Client: The target is the growth inhibitor PemK from Sphingomonadaceae, possibly just one domain of it. The site takes in a helix near the C-terminus and the neighboring strands and loops.

Target sequence: MPPPEPGDVINYIYLFAHEAAAGRDEGVKERPVLVIASDAMGVAVVPITTKGEARSSRSDRIPDPVARAMGLPRAGESHVVVNDVNDFDWRGHDVIDLKTGSFLYGRCPPTYFQKIVRAVQASAALITDRR

Starting antibody Fv: VH: QVQLVQSGAEVKKPGSSVKVSCKASGYERWYKDIHWVRQAPGQGLEWIGYIGPGFGLLEYNQNFKDKATITADESTNTAYMELSSLRSEDTAFYFCARSPYGAFYWGQGTTVTVSS VL: DIQLTQSPSSLSASVGDRVTMSCKSSQSLYDSILNENVLAWYQQKPGKAPKLLIYWASNLESGVPSRFSGSGSGTDFTLTISSLQPEDIATYYCHQGSDGYTFGGGTKLEIK

Backbone model:
Amino acid sequence: MPPPEPGDVINYIYLFAHEAAAGRDEGVKERPVLVIASDAMGVAVVPITTKGEARSSRSDRIPDPVARAMGLPRAGESHVVVNDVNDFDWRGHDVIDLKTGSFLYGRCPPTYFQKIVRAVQASAALITDRR
Amino acid sequence: QVQLVQSGAEVKKPGSSVKVSCKASGYERWYKDIHWVRQAPGQGLEWIGYIGPGFGLLEYNQNFKDKATITADESTNTAYMELSSLRSEDTAFYFCARSPYGAFYWGQGTTVTVSS
Amino acid sequence: DIQLTQSPSSLSASVGDRVTMSCKSSQSLYDSILNENVLAWYQQKPGKAPKLLIYWASNLESGVPSRFSGSGSGTDFTLTISSLQPEDIATYYCHQGSDGYTFGGGTKLEIK
């Protein structure tokens, strides 16, 4: 199965840096994540969360039309976090199929994707190695 | 820790081209952008463009779109900048840089001298 | 395009002096995703690559002496050297990474 492309939104059991620092080695639940990079070295993703979960992080509220294009179930409540990254080998056990049989939610529109990637590049992101 | 090491000084004739390399050592799992900056003798700093190969990004300063070509080889962690149709005005230091905080961490620089 | 104006263009001071220099942006450098002003300061000595001093307007880079500090927000920023040392002779540049990438014209610092 081919790896996802940058801009894809996939279903993934994400482990936040603060959870890893508290001693966890697995994420709490599956959630939408934005693929920011995908190459021979693996896949890097950022989490999509609710406002409450993103409150203390550097994040952007995803505009409703963008959230719909991304396939997100809760347009209007979704935030992308730019300073927390998971890095993993494709595919791994944390990529979870949806009821549709695919792990893919949708795809981030290019203009919004570029905005988010630039913020990630500038953010001092904490990177959690999920290998 | 990632360090940037650039190729050596170049002396070129007008009308030729030059390709400067920038190798990242000390690997990070995912690339941050690699930027290129020019500094003519006794002058300030001028951004040329950047490449983010794992992100699918490539962007140029409008003033350099017809002069510079930026590429990368992910297998060797090396970015390249090629300058075409060299003129004496292209004589400068050329730097690569990475940008983890929106701030540049610089390679050592490559002198390109264009003279007849 | 964001323009950065540095002042003064050159500055002369004695060892031990408190030195300040200014960088003014044509547009706000505040990034609402990051909650930071994306403004950096560099020191450059002749024939050398620039060296990062300050990122995000006020964060001191590791290994940089504590006599260097940055302040300001929005459009107005200041680099301060609290007690000038002989090795601080250099040209200082500000740089924005908020929209595109632009550098100020520099402030050349000399010792009297």

Consultant: I'll call the antibody's chains HC and LC, each numbered sequentially, and residues without a chain label belong to the target. All the structures and outcomes we discuss are computed predictions, not measurements.

Client: Trial 1 is HC L57N/LC I33H. HC L57, in CDR-H2, rests on V117, and LC I33, in CDR-L1, lies against D60, V82, K115 and A119. What happens?

Consultant: The modelled interface deteriorates sharply. No reliable pose emerges, so there are no new contacts to read. Both swaps put polar groups on partly nonpolar surfaces, which may be costly, but either could be responsible.

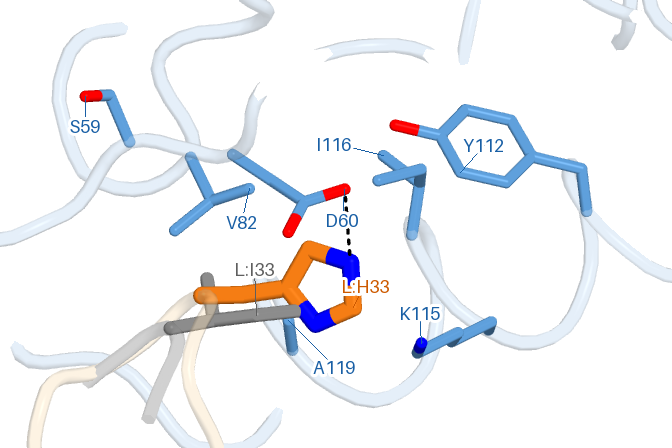
LC I33H near D60, V82, K115 and A119, with the old side chain gray, the new one orange and target residues blue. Only one of the repeated predictions is pictured each time, with dashes for its possible hydrogen bonds; a bond that most other predictions lack is treated as absent in the text.

Client: Trial 2 is HC P100N/LC L34I. The CDR-H3 proline skims Q121 through A124. The leucine contacts A122 and S123, and its backbone hydrogen-bonds to R58.

Consultant: This improves the modelled interface, and both swaps enter the working design. LC I34 keeps those contacts and also nestles against R58 and A119, while HC N100 only grazes Q121. Backbone hydrogen bonds appear from HC Y101 to Q121 and from LC I33 to S59. Isoleucine's branching may fit the helix better, or losing proline may let CDR-H3 settle.

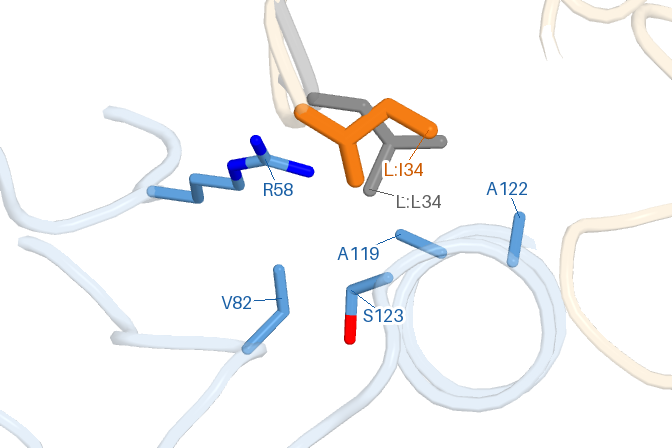
LC L34I among R58, V82, A119, A122 and S123.

Client: Trial 3 is HC L57A/LC E36I. That leucine now covers F113, Q114 and V117, and the glutamate forms a salt bridge with R58.

Consultant: Here the modelled interface deteriorates. HC A57 hardly reaches Q114, LC I36 finds no stable partner, and the pose moves, breaking the hydrogen bond between HC D33 and Q121. Giving up both nonpolar coverage and a charge pair is the likely cost.

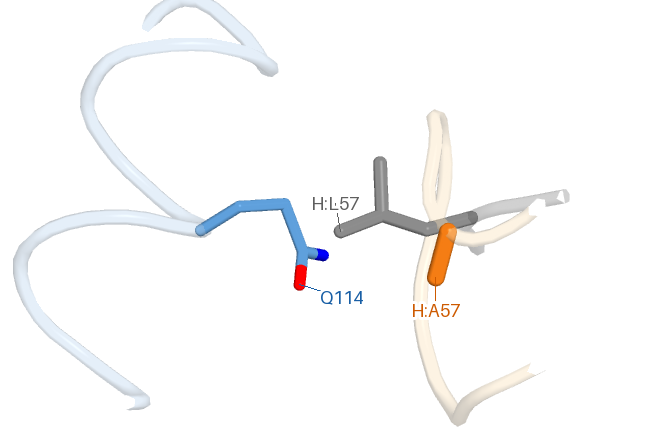
HC L57A beside Q114, with the old binder laid onto the new pose.

Client: For trial 4, HC R29K/LC N35K. The CDR-H1 arginine pairs with D39 and D87 and hydrogen-bonds to the backbone of M41 and G42, though it sits near the like-charged R131. The asparagine has no lasting contact.

Consultant: The modelled interface is essentially unchanged, so the working design stays. HC K29 lies against G42, still near R131, and LC K35 brushes S57 and S59. The arginine's bonds vanish with no net penalty, which the contacts don't explain.

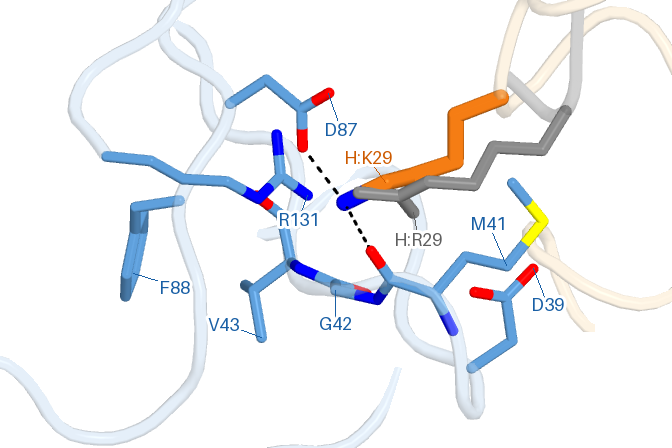
HC R29K near D39, M41, G42, D87 and R131.

Client: Trial 5 takes the same arginine, with its bridges to D39 and D87, in HC R29E/Y50I. The tyrosine lightly touches V117 and Q121.

Consultant: The modelled interface deteriorates. HC E29 gains a salt bridge with R131 but sits close to D87 and D129. HC I50 makes no consistent contact, and HC L57 leaves F113 and V117. This mostly acidic patch probably tolerates lysine better than glutamate, although removing the tyrosine could also unsettle CDR-H2.

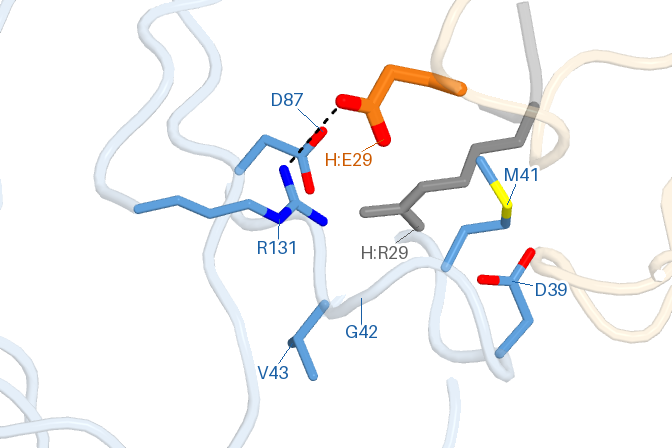
HC R29E near D39, D87 and R131.

Client: What about trial 6, HC D33S/LC I34E? The aspartate hydrogen-bonds to Q121, and the isoleucine sits among R58, A119, A122 and S123.

Consultant: A severe deterioration of the modelled interface follows, with no dependable pose. Serine may be too short to reach Q121, and glutamate may be hard to bury against alanines, even with R58 nearby.

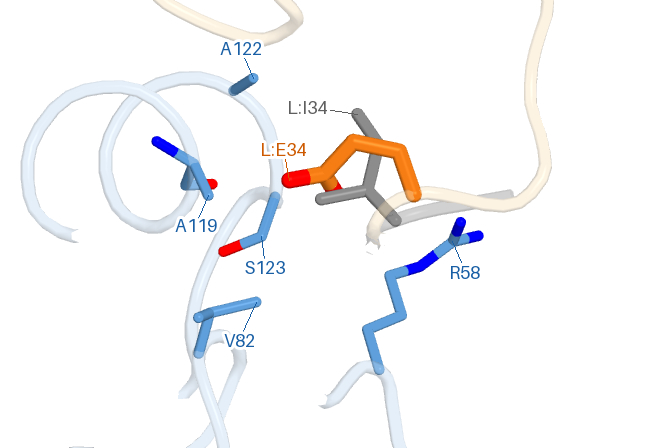
LC I34E near R58, A119, A122 and S123.

Client: Trial 7 is HC G54L/Y101R. The glycine makes a backbone hydrogen bond with S38. The tyrosine makes one with Q121 and leans on A124.

Consultant: With this pair the modelled interface deteriorates. HC R101 preserves the tyrosine's contacts. HC L54 meets A37 and D39 but loses the S38 bond, and HC L57 slips off F113 and V117. A greasy, branched side chain beside D39 may displace the loop, though the arginine isn't cleared.

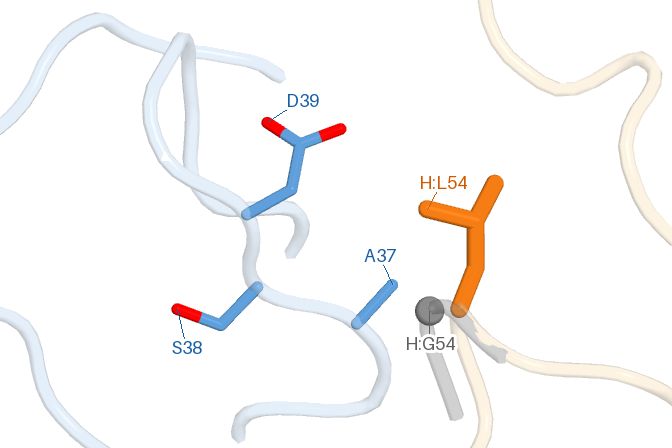
HC G54L beside A37, S38 and D39.

Client: Trial 8 is HC E59R/LC D99L. The glutamate only grazes Q114, and the CDR-L3 aspartate only grazes R118.

Consultant: The modelled interface deteriorates drastically, and the antibody cannot be placed with confidence. Such faint contacts don't account for that. Longer-range electrostatics might: two acids disappear and an arginine arrives near a helix bearing K115 and R118.

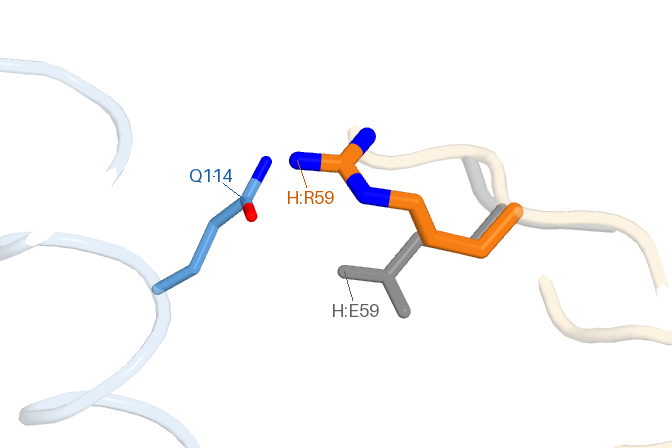
HC E59R near Q114, with the variant laid onto the earlier design's pose.

Client: In trial 9 we have HC F55W/LC S98E. The phenylalanine sits between I36, A37, V117 and Q121, and the serine is at the fringe of R118.

Consultant: They make the modelled interface deteriorate. The pose shifts, HC W55 ends up against P6 and F113, and LC E98 forms no lasting pair with R118. The hydrogen bonds from HC D33 to Q121 and HC G54 to S38 both go. Tryptophan may be too bulky for the original niche.

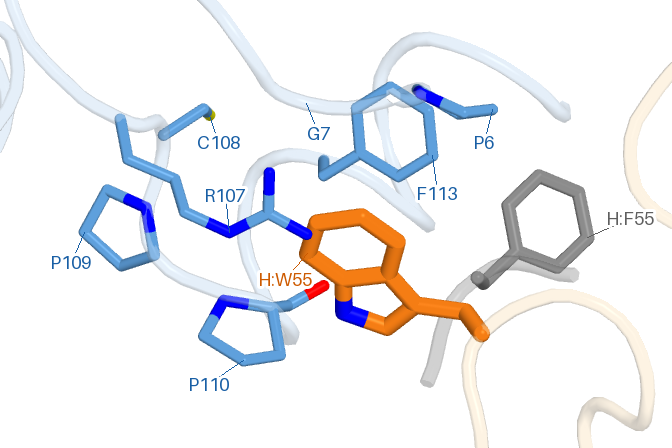
HC F55W near P6 and F113, with the old binder laid onto the new pose.

Client: Trial 10 is HC G54Q/F55I, replacing the glycine bonded to S38 and that same phenylalanine between strand and helix.

Consultant: The modelled interface holds about level, and neither swap is kept. The pose changes, though. HC Q54 touches P6 and hydrogen-bonds to the I36 backbone, while HC I55 moves to P110 and F113. New contacts from HC E28 to Q121 and from HC Y31 to V117 and R118 may offset those lost by HC D33 and HC L57.

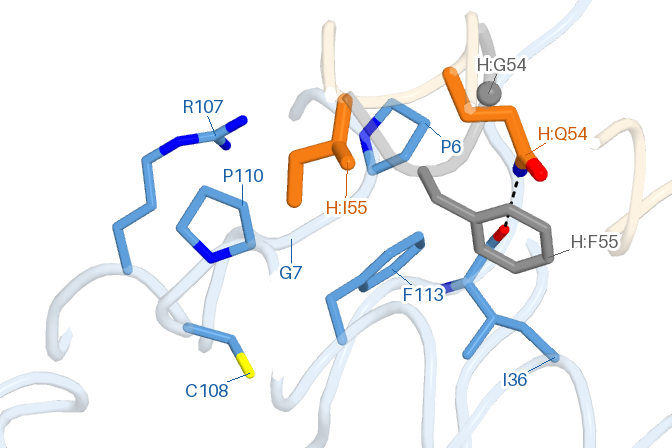
HC G54Q/F55I near P6, I36, P110 and F113, with the old binder laid onto the new pose.

Client: Trial 11 is HC Y27W/LC N35E. The tyrosine rests against M41, and the asparagine has no regular partner.

Consultant: Deterioration is what the modelled interface shows. HC W27 loses M41, and LC E35 scarcely reaches R58. LC I34 and LC E36 stop nestling against R58, and LC I33 loses its bond to S59. An extra acid may disturb CDR-L1, but the lost methionine contact could matter too.

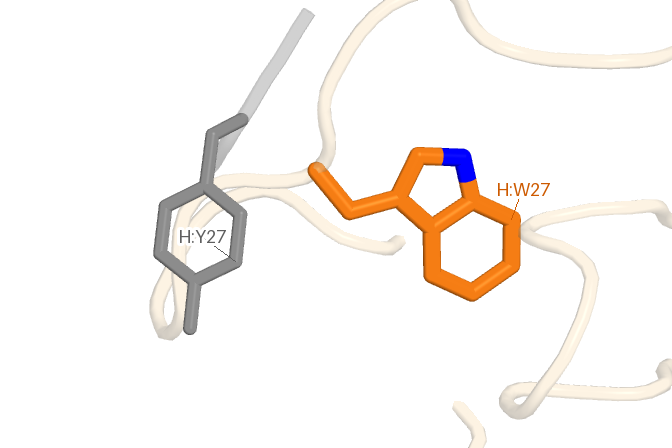
HC Y27W, with the old binder laid onto the new pose and no target residue close enough to draw.

Client: And trial 12, HC L57F/LC G100D? The leucine spans F113, Q114 and V117, while the glycine just brushes R118.

Consultant: The modelled interface deteriorates as the pose shifts. HC F57 lies on P110 and Q114, LC D100 engages nothing consistently, and HC D33 trades Q121 for Q114 and R118. Together with the asparagine and alanine variants, this suggests that leucine's size and shape suit the spot, though each came with a second swap.

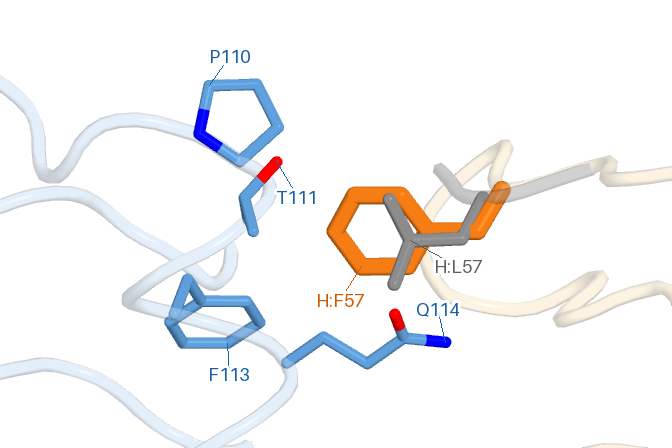
HC L57F near P110, F113 and Q114, with the old binder laid onto the new pose.

Client: Trial 13 is HC G54K/G56R. The first glycine has its backbone bond to S38, and the second has a glancing contact with P6.

Consultant: The modelled interface improves, and the working design takes both. HC K54 keeps the S38 bond and forms a salt bridge with D39. HC R56 pairs with E5 and lies along P6. HC W30 gains contact with S38 and D39, and HC E74 no longer sits near the like-charged D39. Long, flexible cations seem to complement this acidic edge, and unlike leucine or glutamine, lysine leaves the backbone bond intact.

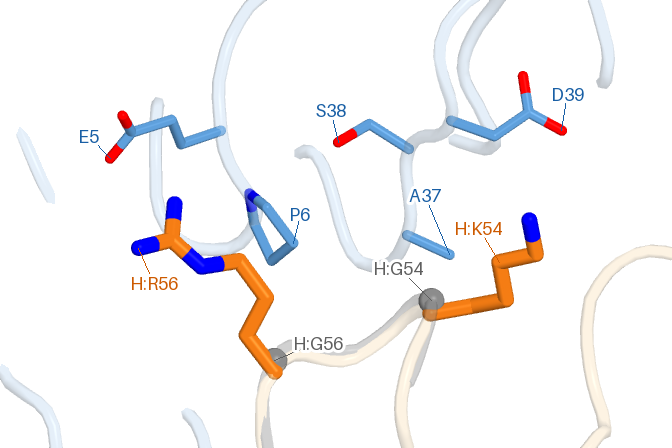
HC G54K/G56R beside E5, P6, S38 and D39.

Client: Trial 14 is HC Y31L/F104L. The tyrosine touches I127, and the CDR-H3 phenylalanine has no persistent target contact.

Consultant: An improvement in the modelled interface carries both into the working design. HC L31 still touches I127, HC L104 stays off the target, and HC R29 loses its D87 bridge. The contacts offer no clear explanation. Leucine may fit beside I127 more comfortably, or CDR-H3 may be better supported.

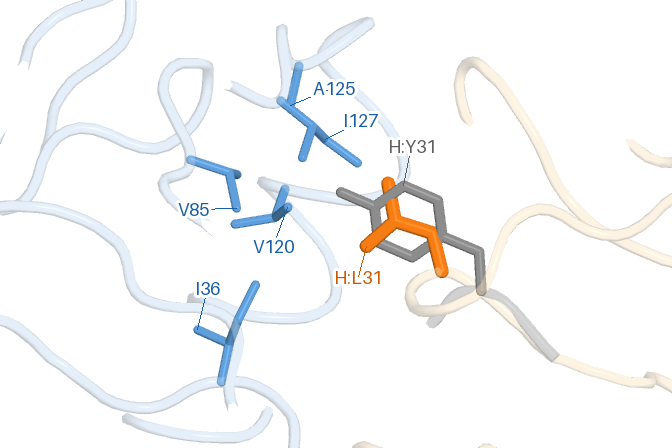
HC Y31L near I36, V120, A125 and I127.

Client: Trial 15 is HC D33T/LC N35K. The aspartate still hydrogen-bonds to Q121, and the asparagine remains unengaged.

Consultant: The modelled interface deteriorates steeply. HC T33 touches Q121 without the hydrogen bond, and LC K35 skims S57 and S59. HC L31 loses I127 and HC R56 loses a hydrogen bond to S38, although HC R29 regains D87. Since LC N35K was tolerated in another pairing, I suspect the loss of the aspartate, which also fits the serine result.

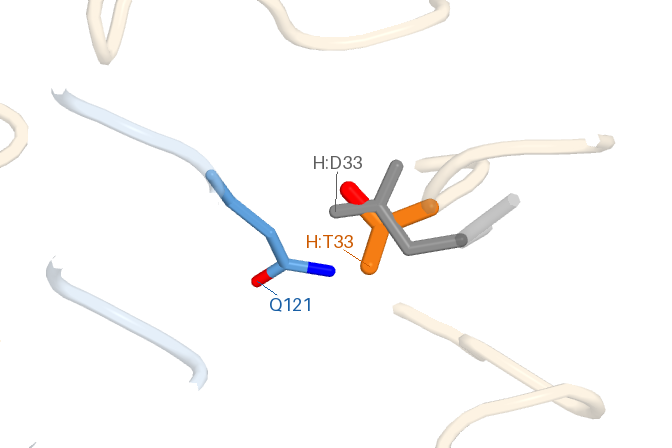
HC D33T beside Q121.

Client: Trial 16 is HC K54G/LC I34L, restoring two starting residues. The lysine binds S38 and D39, and the isoleucine contacts R58, A119, A122 and S123.

Consultant: The deterioration of the modelled interface is large. HC G54 keeps the S38 bond but has no bridge to D39, which again lies near HC E74. LC L34 loses A119, and HC L57 loses F113. The charge pair and the snugger helix contact probably both help, but their shares are unresolved.

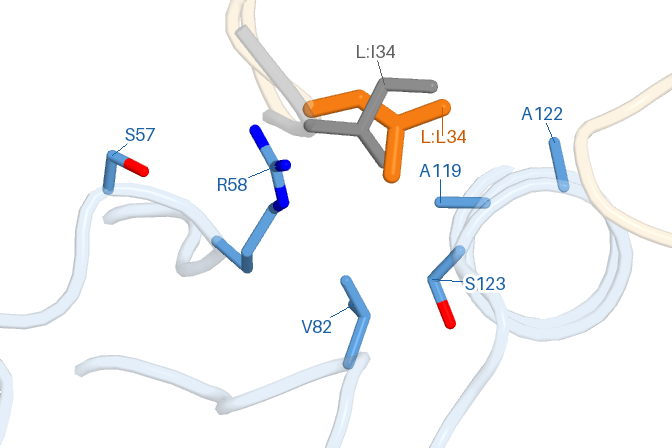
LC I34L near R58, A119, A122 and S123.

Client: Which design comes out best overall?

Consultant: The working design from trial 14, carrying HC Y31L/G54K/G56R/P100N/F104L and LC L34I. Its modelled interface is greatly improved over the start and is predicted with confidence.

Final sequence: VH: QVQLVQSGAEVKKPGSSVKVSCKASGYERWLKDIHWVRQAPGQGLEWIGYIGPKFRLLEYNQNFKDKATITADESTNTAYMELSSLRSEDTAFYFCARSNYGALYWGQGTTVTVSS VL: DIQLTQSPSSLSASVGDRVTMSCKSSQSLYDSIINENVLAWYQQKPGKAPKLLIYWASNLESGVPSRFSGSGSGTDFTLTISSLQPEDIATYYCHQGSDGYTFGGGTKLEIK

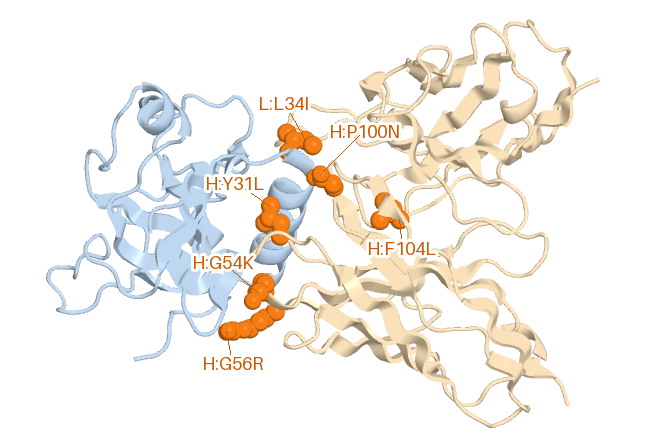
The whole final complex, with the target pale blue, the binder pale orange and side chains that differ from the start as orange spheres.

Client: So what does this target want from a binder?

Consultant: Bearing in mind that the swaps came in pairs, the predictions favor nonpolar coverage of the helix with matched charges around it. Along the helix, that means leucine at HC 57 against F113 and V117, isoleucines at LC 33 and 34 around A119, and aspartate at HC 33 to hydrogen-bond with Q121. HC F55 spans strand and helix, although isoleucine is tolerated in another pose. HC W30, never varied, lies across the strands, and HC L31 meets I127.

At the acidic edge, they favor HC K54 for D39, HC R56 for E5 and a positive residue at HC 29. Across the site, LC E36 answers R58.

They disfavor polar replacements for the helix-facing hydrophobic residues, larger rings at HC 55 or 57, and an acid at HC 29. Avoid trading HC D33 for a small hydroxyl side chain, or removing the acids at HC 59 and LC 99 together, however slight their contacts look.